Fitting a helical minibinder to a protein from Dentiscutata erythropus

The site on 21485_t:CDS:1, a protein from Dentiscutata erythropus, posed a problem of mixed chemistry. Along its helices, aliphatic and aromatic side chains lay among amides and acids, so a binder had to cover greasy surface without stranding polar groups. The starting minibinder had 76 residues and laid two helices against this face. All structures and binding outcomes here were computed by a structure prediction model, not measured.

Target sequence: MSNKIFDNYFKNLDKILSINGEITNLQAKLINEFDKLKDLDSTSPEYEELCLNIETNNIILVNLLEEYTDFININTIEGDKYIEEKFNLTNNITKYLLEIKKR

Starting binder: ENIKEYIKELIKFSKLLKKTKELIEKIRKAEDNPDELKELIREFYEIEKEVEKQLKKVKGAGSKIASEIIKKKRKK

This is the structural model for those sequences.
């Protein structure tokens, strides 16, 4: 129970890393597809098929980028909670020790 | 030309992905050090702002490419 905020924070970091890898792979795929497009006749069936693949992969990329941004935003909020909880606990212990020392 | 711009924006986003990955690895290693973790999470917040800005550029460039390639054949 007391570690749920900590577990959620690092679980979200793992999710961000996973999406990061998916985006990296898809970006490389898109760049390669655009390079192939340069060598094709714009009236050819192969050009048209590649354009459809590019559009499909672009839609997937945008969805992944939006999901990536959403998880980063969520993790920023969870990070603030994580630091606040850790920082408040440390501050309370420090205040207690200083009060004892002054006696 | 629009394709070159789109690829340029993809490459810029790929650099941010590398920075984000490196920062996440540092944050995980600093789990038991609240002071270091605080600074790393602040850096993560700054990267988040860069990611959101670059996402808008990638989406904008991607929409132009999708519209030009798919809705109508390019004359080139």

The first variant was R28->Y in binder helix 1, where arginine had rested on target F10, hydrogen-bonded to its backbone and formed a salt bridge with target D14. The edit was predicted to strengthen binding and gave a new running best. Tyrosine kept both interactions with target F10, hydrogen-bonded to target D14 and reached target L13. Its ring probably covered more hydrophobic surface while its hydroxyl still satisfied the acid.

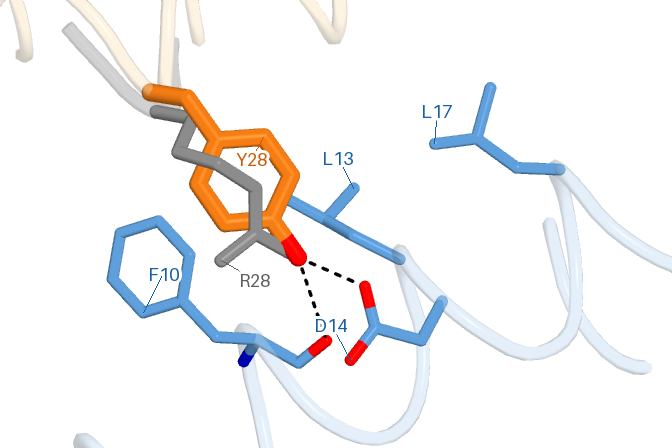
R28->Y beside target F10, L13, D14 and L17, with the old side chain gray, the new one orange and target residues blue. Here and below, any dashes link polar atoms that lie close in one sampled model; a bond that most other predictions lack is treated as absent in the text.

In Y6->E + K21->L + I41->Q, the tyrosine had touched target F34 and hydrogen-bonded to N58, the lysine had lain on target L17, and the isoleucine on target Y9, G79 and I83. Binding was predicted to weaken greatly, and the binder could not be placed reliably. Putting polar groups on two hydrophobic patches was a plausible cause, although no edit was isolated.

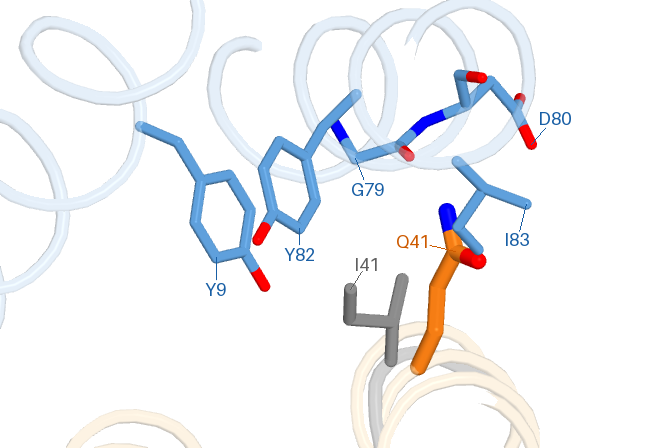
I41->Q, overlaid on the earlier design's pose, with target Y9, G79, Y82 and I83.

L17->F + K21->H + L55->D replaced a leucine on target N20, I23 and Y68, the lysine on target L17, and a helix 2 leucine on target L65, E66 and T69. Together they were predicted to weaken binding severely. No trustworthy arrangement emerged, so crowding by the phenylalanine and repulsion between the aspartate and target E66 remained conjectures.

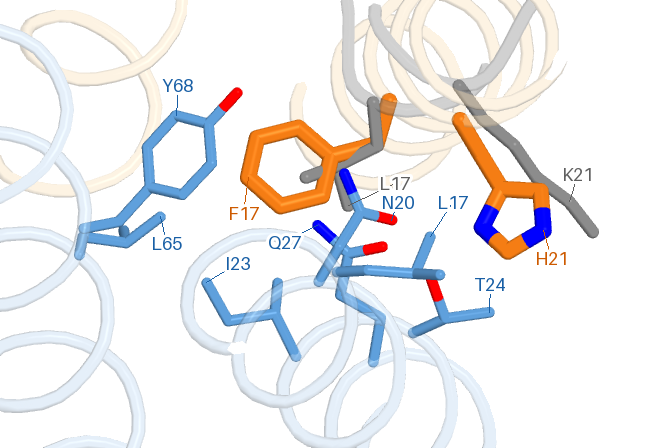
L17->F + K21->H near target L17, N20, I23 and Y68.

L17->S changed only the binder leucine that lay against target N20, I23 and Y68. It was predicted to weaken binding. Serine preserved the backbone hydrogen bond to target N20 and added one from its side chain, but gave up the packing. The new bond apparently did not repay that loss.

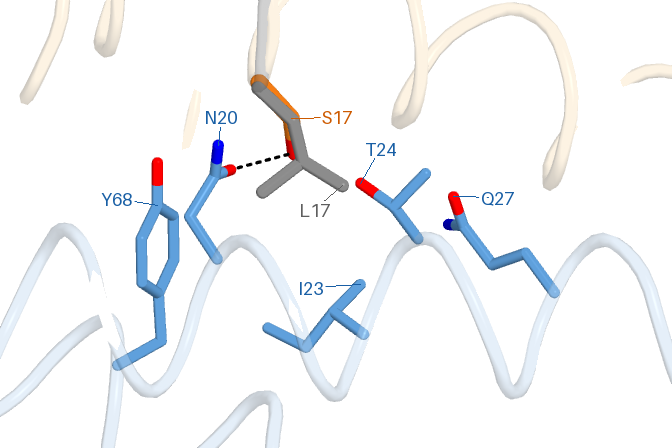
L17->S with target N20, I23 and Y68.

Near the end of helix 2, I69->L swapped an isoleucine touching target C51, I54 and E55 for its isomer. Predicted binding was about the same, and the edit was not kept. Leucine still met target C51 and I54, suggesting that the exact branching mattered little here.

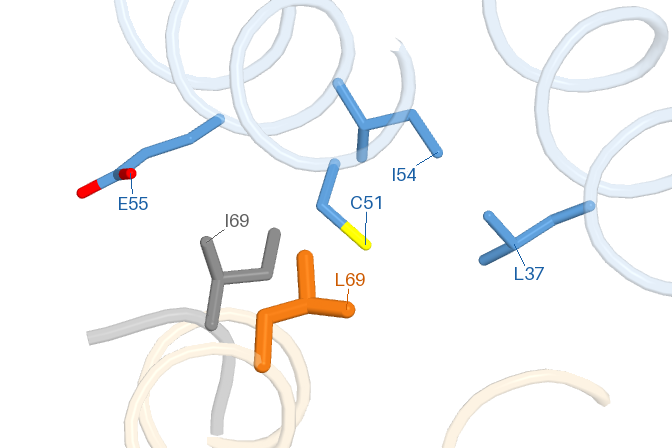
I69->L with target C51, I54 and E55.

F13->Y added a hydroxyl to a helix 1 ring that sat on target L65 and Y68. Binding was predicted to weaken. Tyrosine touched the same residues, while binder I27 lost target L13. These contacts did not clearly explain the result, though the hydroxyl may have been costly to bury without a partner.

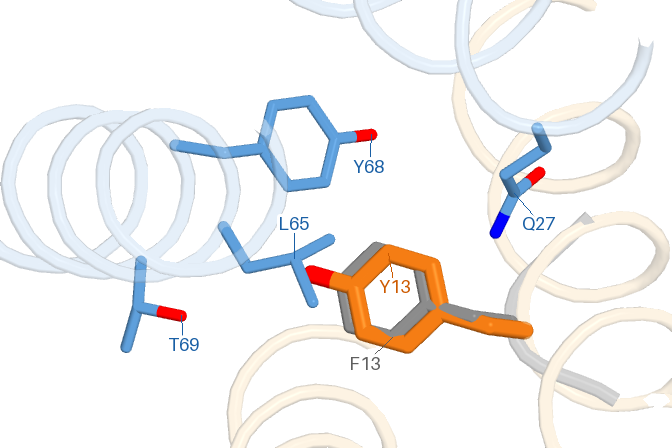
F13->Y with target Q27, L65, Y68 and T69.

K59->N replaced a helix 2 lysine that leaned on target V62 and formed a salt bridge with target E66. This single edit was predicted to weaken binding sharply. Asparagine only grazed target V62 and L65, and binder I7 and L10 lost interactions with target F34 and Q27. A short, neutral amide presumably lacked the reach and charge to hold the acid.

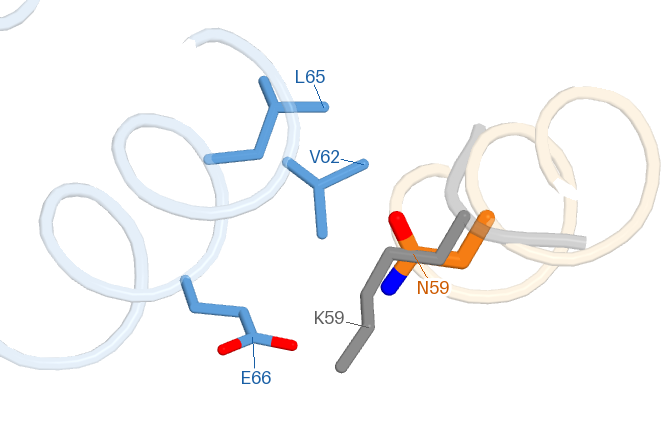
K59->N with target V62, L65 and E66.

F13->E + L37->A + K59->A altered the ring on target L65 and Y68, a leucine on target Y82, and the lysine paired with target E66. The prediction was for much weaker binding. Glutamate retained only target L65, binder A37 scarcely reached target Y82, and binder A59 touched target V62 with no salt bridge. Losing the lysine may have been enough, but each edit removed something.

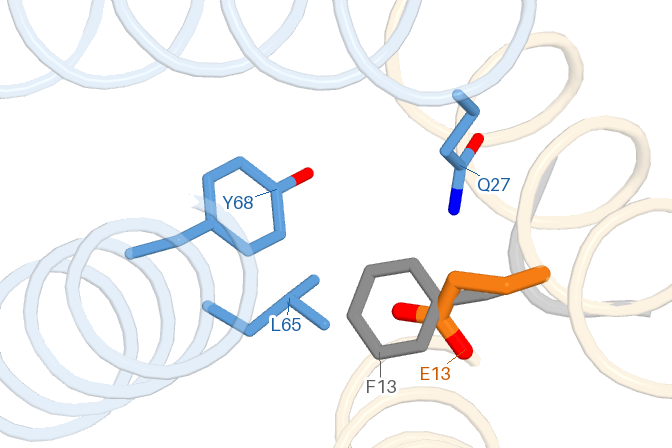
F13->E with target Q27, L65 and Y68.

In L10->M + F13->L + R42->L, the leucine had met target Q27 through packing and a backbone hydrogen bond, the phenylalanine had covered target L65 and Y68, and the arginine had no consistent partner. The combination was predicted to strengthen binding and became the running best. Methionine held target Q27 and extended to L30. Binder L13 merely brushed target I23, Q27 and L65, as binder L42 did target I93, Y96 and L97. A longer, flexible chain next to a smaller neighbor may have let helix 1 settle better, but the credit could not be divided.

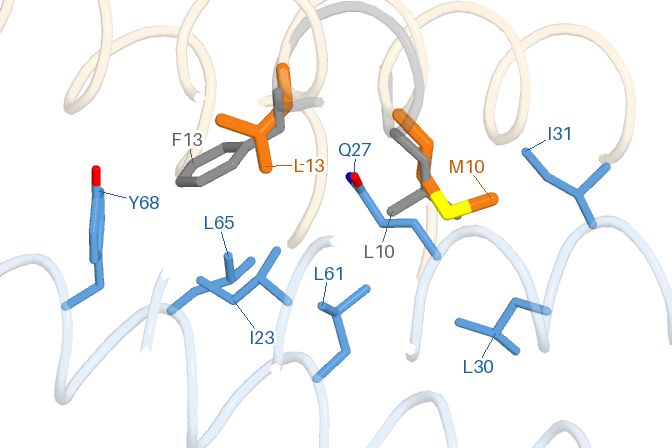
L10->M + F13->L with target I23, Q27, L30, L65 and Y68.

L17->V + L37->I + K73->R involved the leucine on target N20, I23 and Y68, another on target Y82 and I83, and a lysine skimming target Y47 and L52. These edits were predicted to weaken binding greatly. Isoleucine kept its predecessor's partners and arginine stayed peripheral, whereas valine lost target I23 and Y68. That made the short, beta-branched valine, also a poorer helix former, the likeliest suspect.

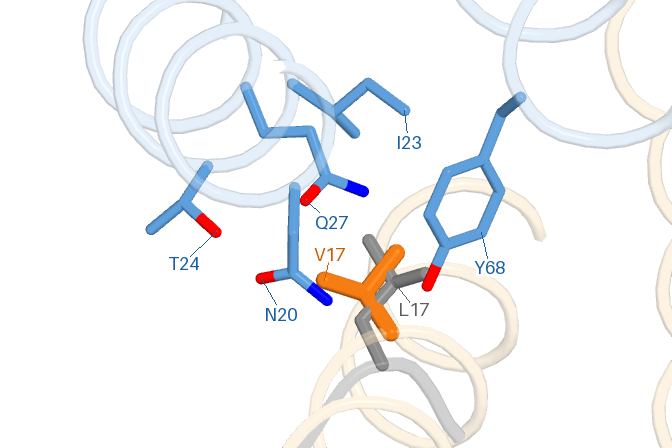
L17->V with target N20, I23 and Y68.

I27->M changed a helix 1 isoleucine nestled among target Y9, F10 and L13. Weaker binding was predicted. Methionine kept only target L13, so the compact, branched side chain seemed to fit this aromatic corner better.

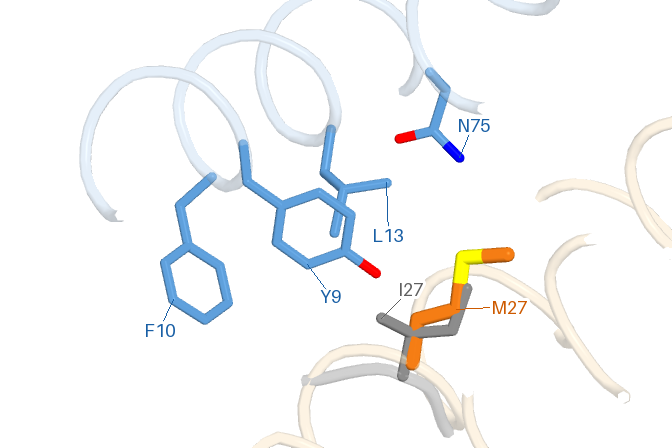
I27->M with target Y9, F10 and L13.

Along helix 2, L37->A + E48->L + V58->I replaced the leucine on target Y82 and I83, a glutamate on target I72 and a valine on target L65. Binding was predicted to weaken substantially. Binder L48 and I58 retained those partners, but alanine made no lasting contact and binder F44 lost target I72. Uncovering target Y82 and I83 probably contributed.

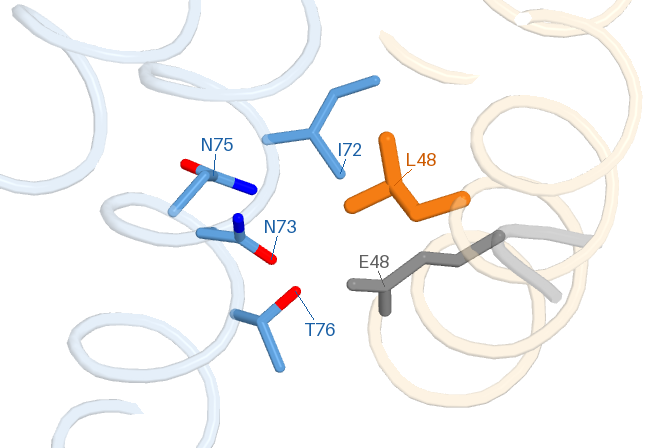
E48->L with target I72, N73, N75 and T76.

Y6->L + L13->F + K59->S changed the tyrosine on target F34 and N58, the leucine loosely adjoining target I23, Q27 and L65, and the lysine bridging to target E66. This variant was predicted to weaken binding severely, and its placement was too uncertain to read contacts from. The result was consistent with a need for the lysine, though the other edits could have shared the blame.

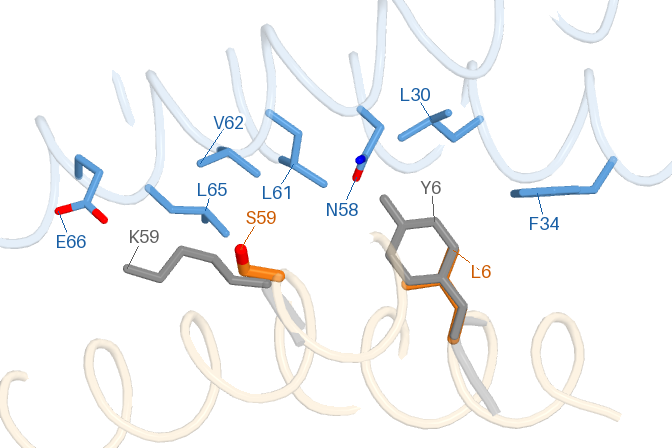
Y6->L + K59->S, overlaid on the earlier design's pose, with target F34, N58, V62 and E66.

In P34->M + E48->H + E52->L, the proline at the start of helix 2 had touched target F87 and L89. Binder E48 had rested on target I72, and binder E52 on target T69 with a hydrogen bond to N73. The set was predicted to strengthen binding and was carried forward as the running best. Methionine lay against target K86, histidine kept target I72 and hydrogen-bonded to N75, and leucine covered target T69 and I72. Better packing and the removal of two negative charges facing an acidic target may both have helped, but none of these edits was tested alone.

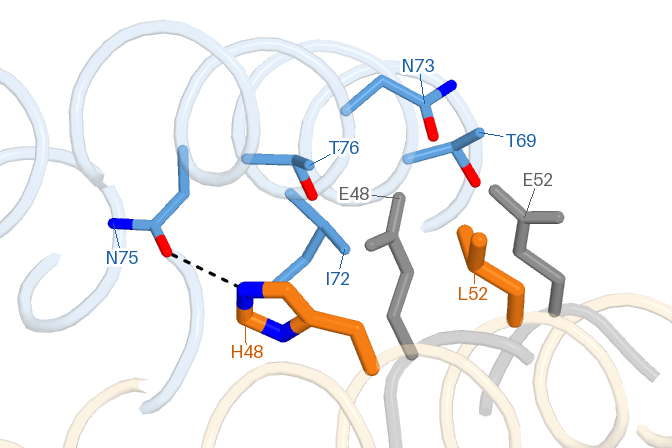
E48->H + E52->L with target T69, I72, N73 and N75.

K59->H put an imidazole in place of the lysine that touched target V62 and paired with E66. It was predicted to weaken binding greatly, leaving no dependable model of the complex. Histidine is shorter and mostly uncharged at neutral pH, which again pointed to the salt bridge.

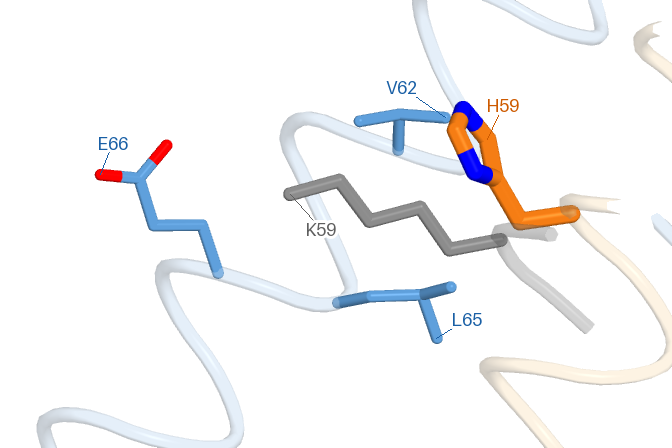
K59->H with target V62, L65 and E66.

Y6->F + S14->I + L17->D replaced a tyrosine hydrogen-bonded to target N58, a serine hydrogen-bonded to target Q27, and the leucine on target N20, I23 and Y68. Binding was predicted to be far weaker, and the binder's position was unresolved. Deleting two bonding hydroxyls while setting a charge beside target I23 could have accounted for this.

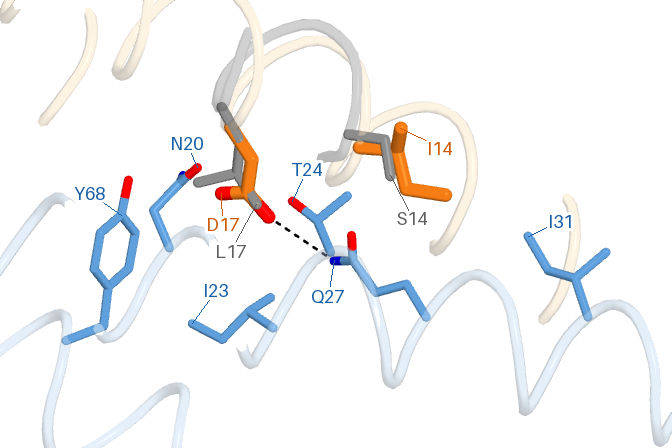
S14->I + L17->D with target N20, I23, Q27 and Y68.

L17->N + Y45->K + K72->R changed that same leucine, a tyrosine hydrogen-bonded to target T76 and D80, and a lysine just within reach of target Y47. Predicted binding hardly moved, and the running best stood. Asparagine lost target I23 but kept N20 and hydrogen-bonded to target T24 and Y68. The new lysine formed a salt bridge with target D80, and arginine remained marginal. Polar bonds may have offset the lost packing, although opposing effects could have been hidden in the combination.

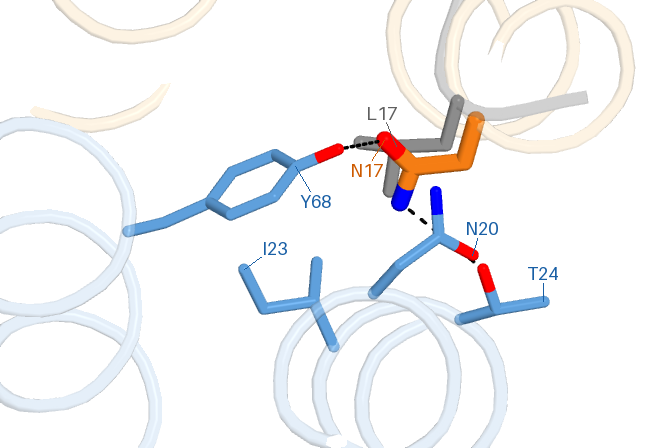
L17->N with target N20, I23, T24 and Y68.

The best design overall carried L10->M + F13->L + R28->Y + P34->M + R42->L + E48->H + E52->L. It was predicted to bind far more strongly than the start, with a confidently modelled interface.

Final binder: ENIKEYIKEMIKLSKLLKKTKELIEKIYKAEDNMDELKELILEFYEIHKEVLKQLKKVKGAGSKIASEIIKKKRKK

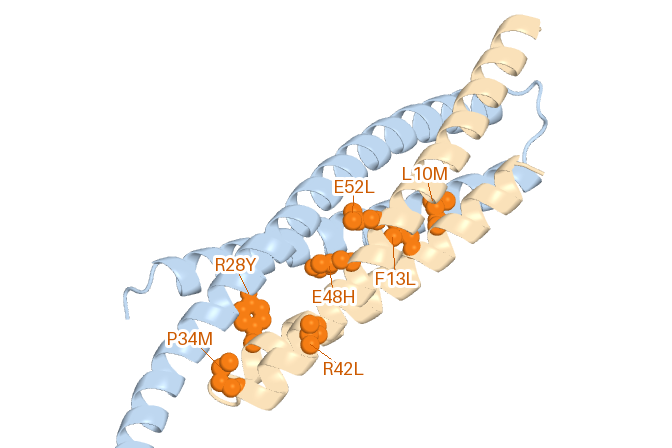
The final complex, with the target pale blue, the binder pale orange and side chains that differ from the start as orange spheres.

The predictions favored a long hydrophobic seam with well-placed polar partners. On helix 1, that meant binder I3, Y6 and I7 around target F34, branched isoleucines at 24 and 27 near target L13, and a tyrosine at 28 that both packed and bonded to target D14. Binder Y6 and S14 supplied hydroxyls for target N58 and Q27, and methionine at 10 with leucine at 13 was favored as part of a group. On helix 2, binder L37 and I41 covered target Y82 and I83, Y45 bonded to target T76 and D80, and aliphatic side chains at 51, 52, 55 and 58 followed the target from L65 to I72. Histidine at 48 and leucine at 52 were preferred to glutamates, again within a group.

The clearest predicted requirement was lysine at binder position 59, opposite target E66, since every variant replacing it fared far worse. Binder position 17 favored leucine, with asparagine tolerated in one combination where it found hydrogen-bond partners. The predictions argued against tyrosine at binder position 13 and methionine at 27 and, less certainly because the edits were grouped, against trimming binder L37 to alanine or placing acids at binder positions 6, 13, 17 and 55.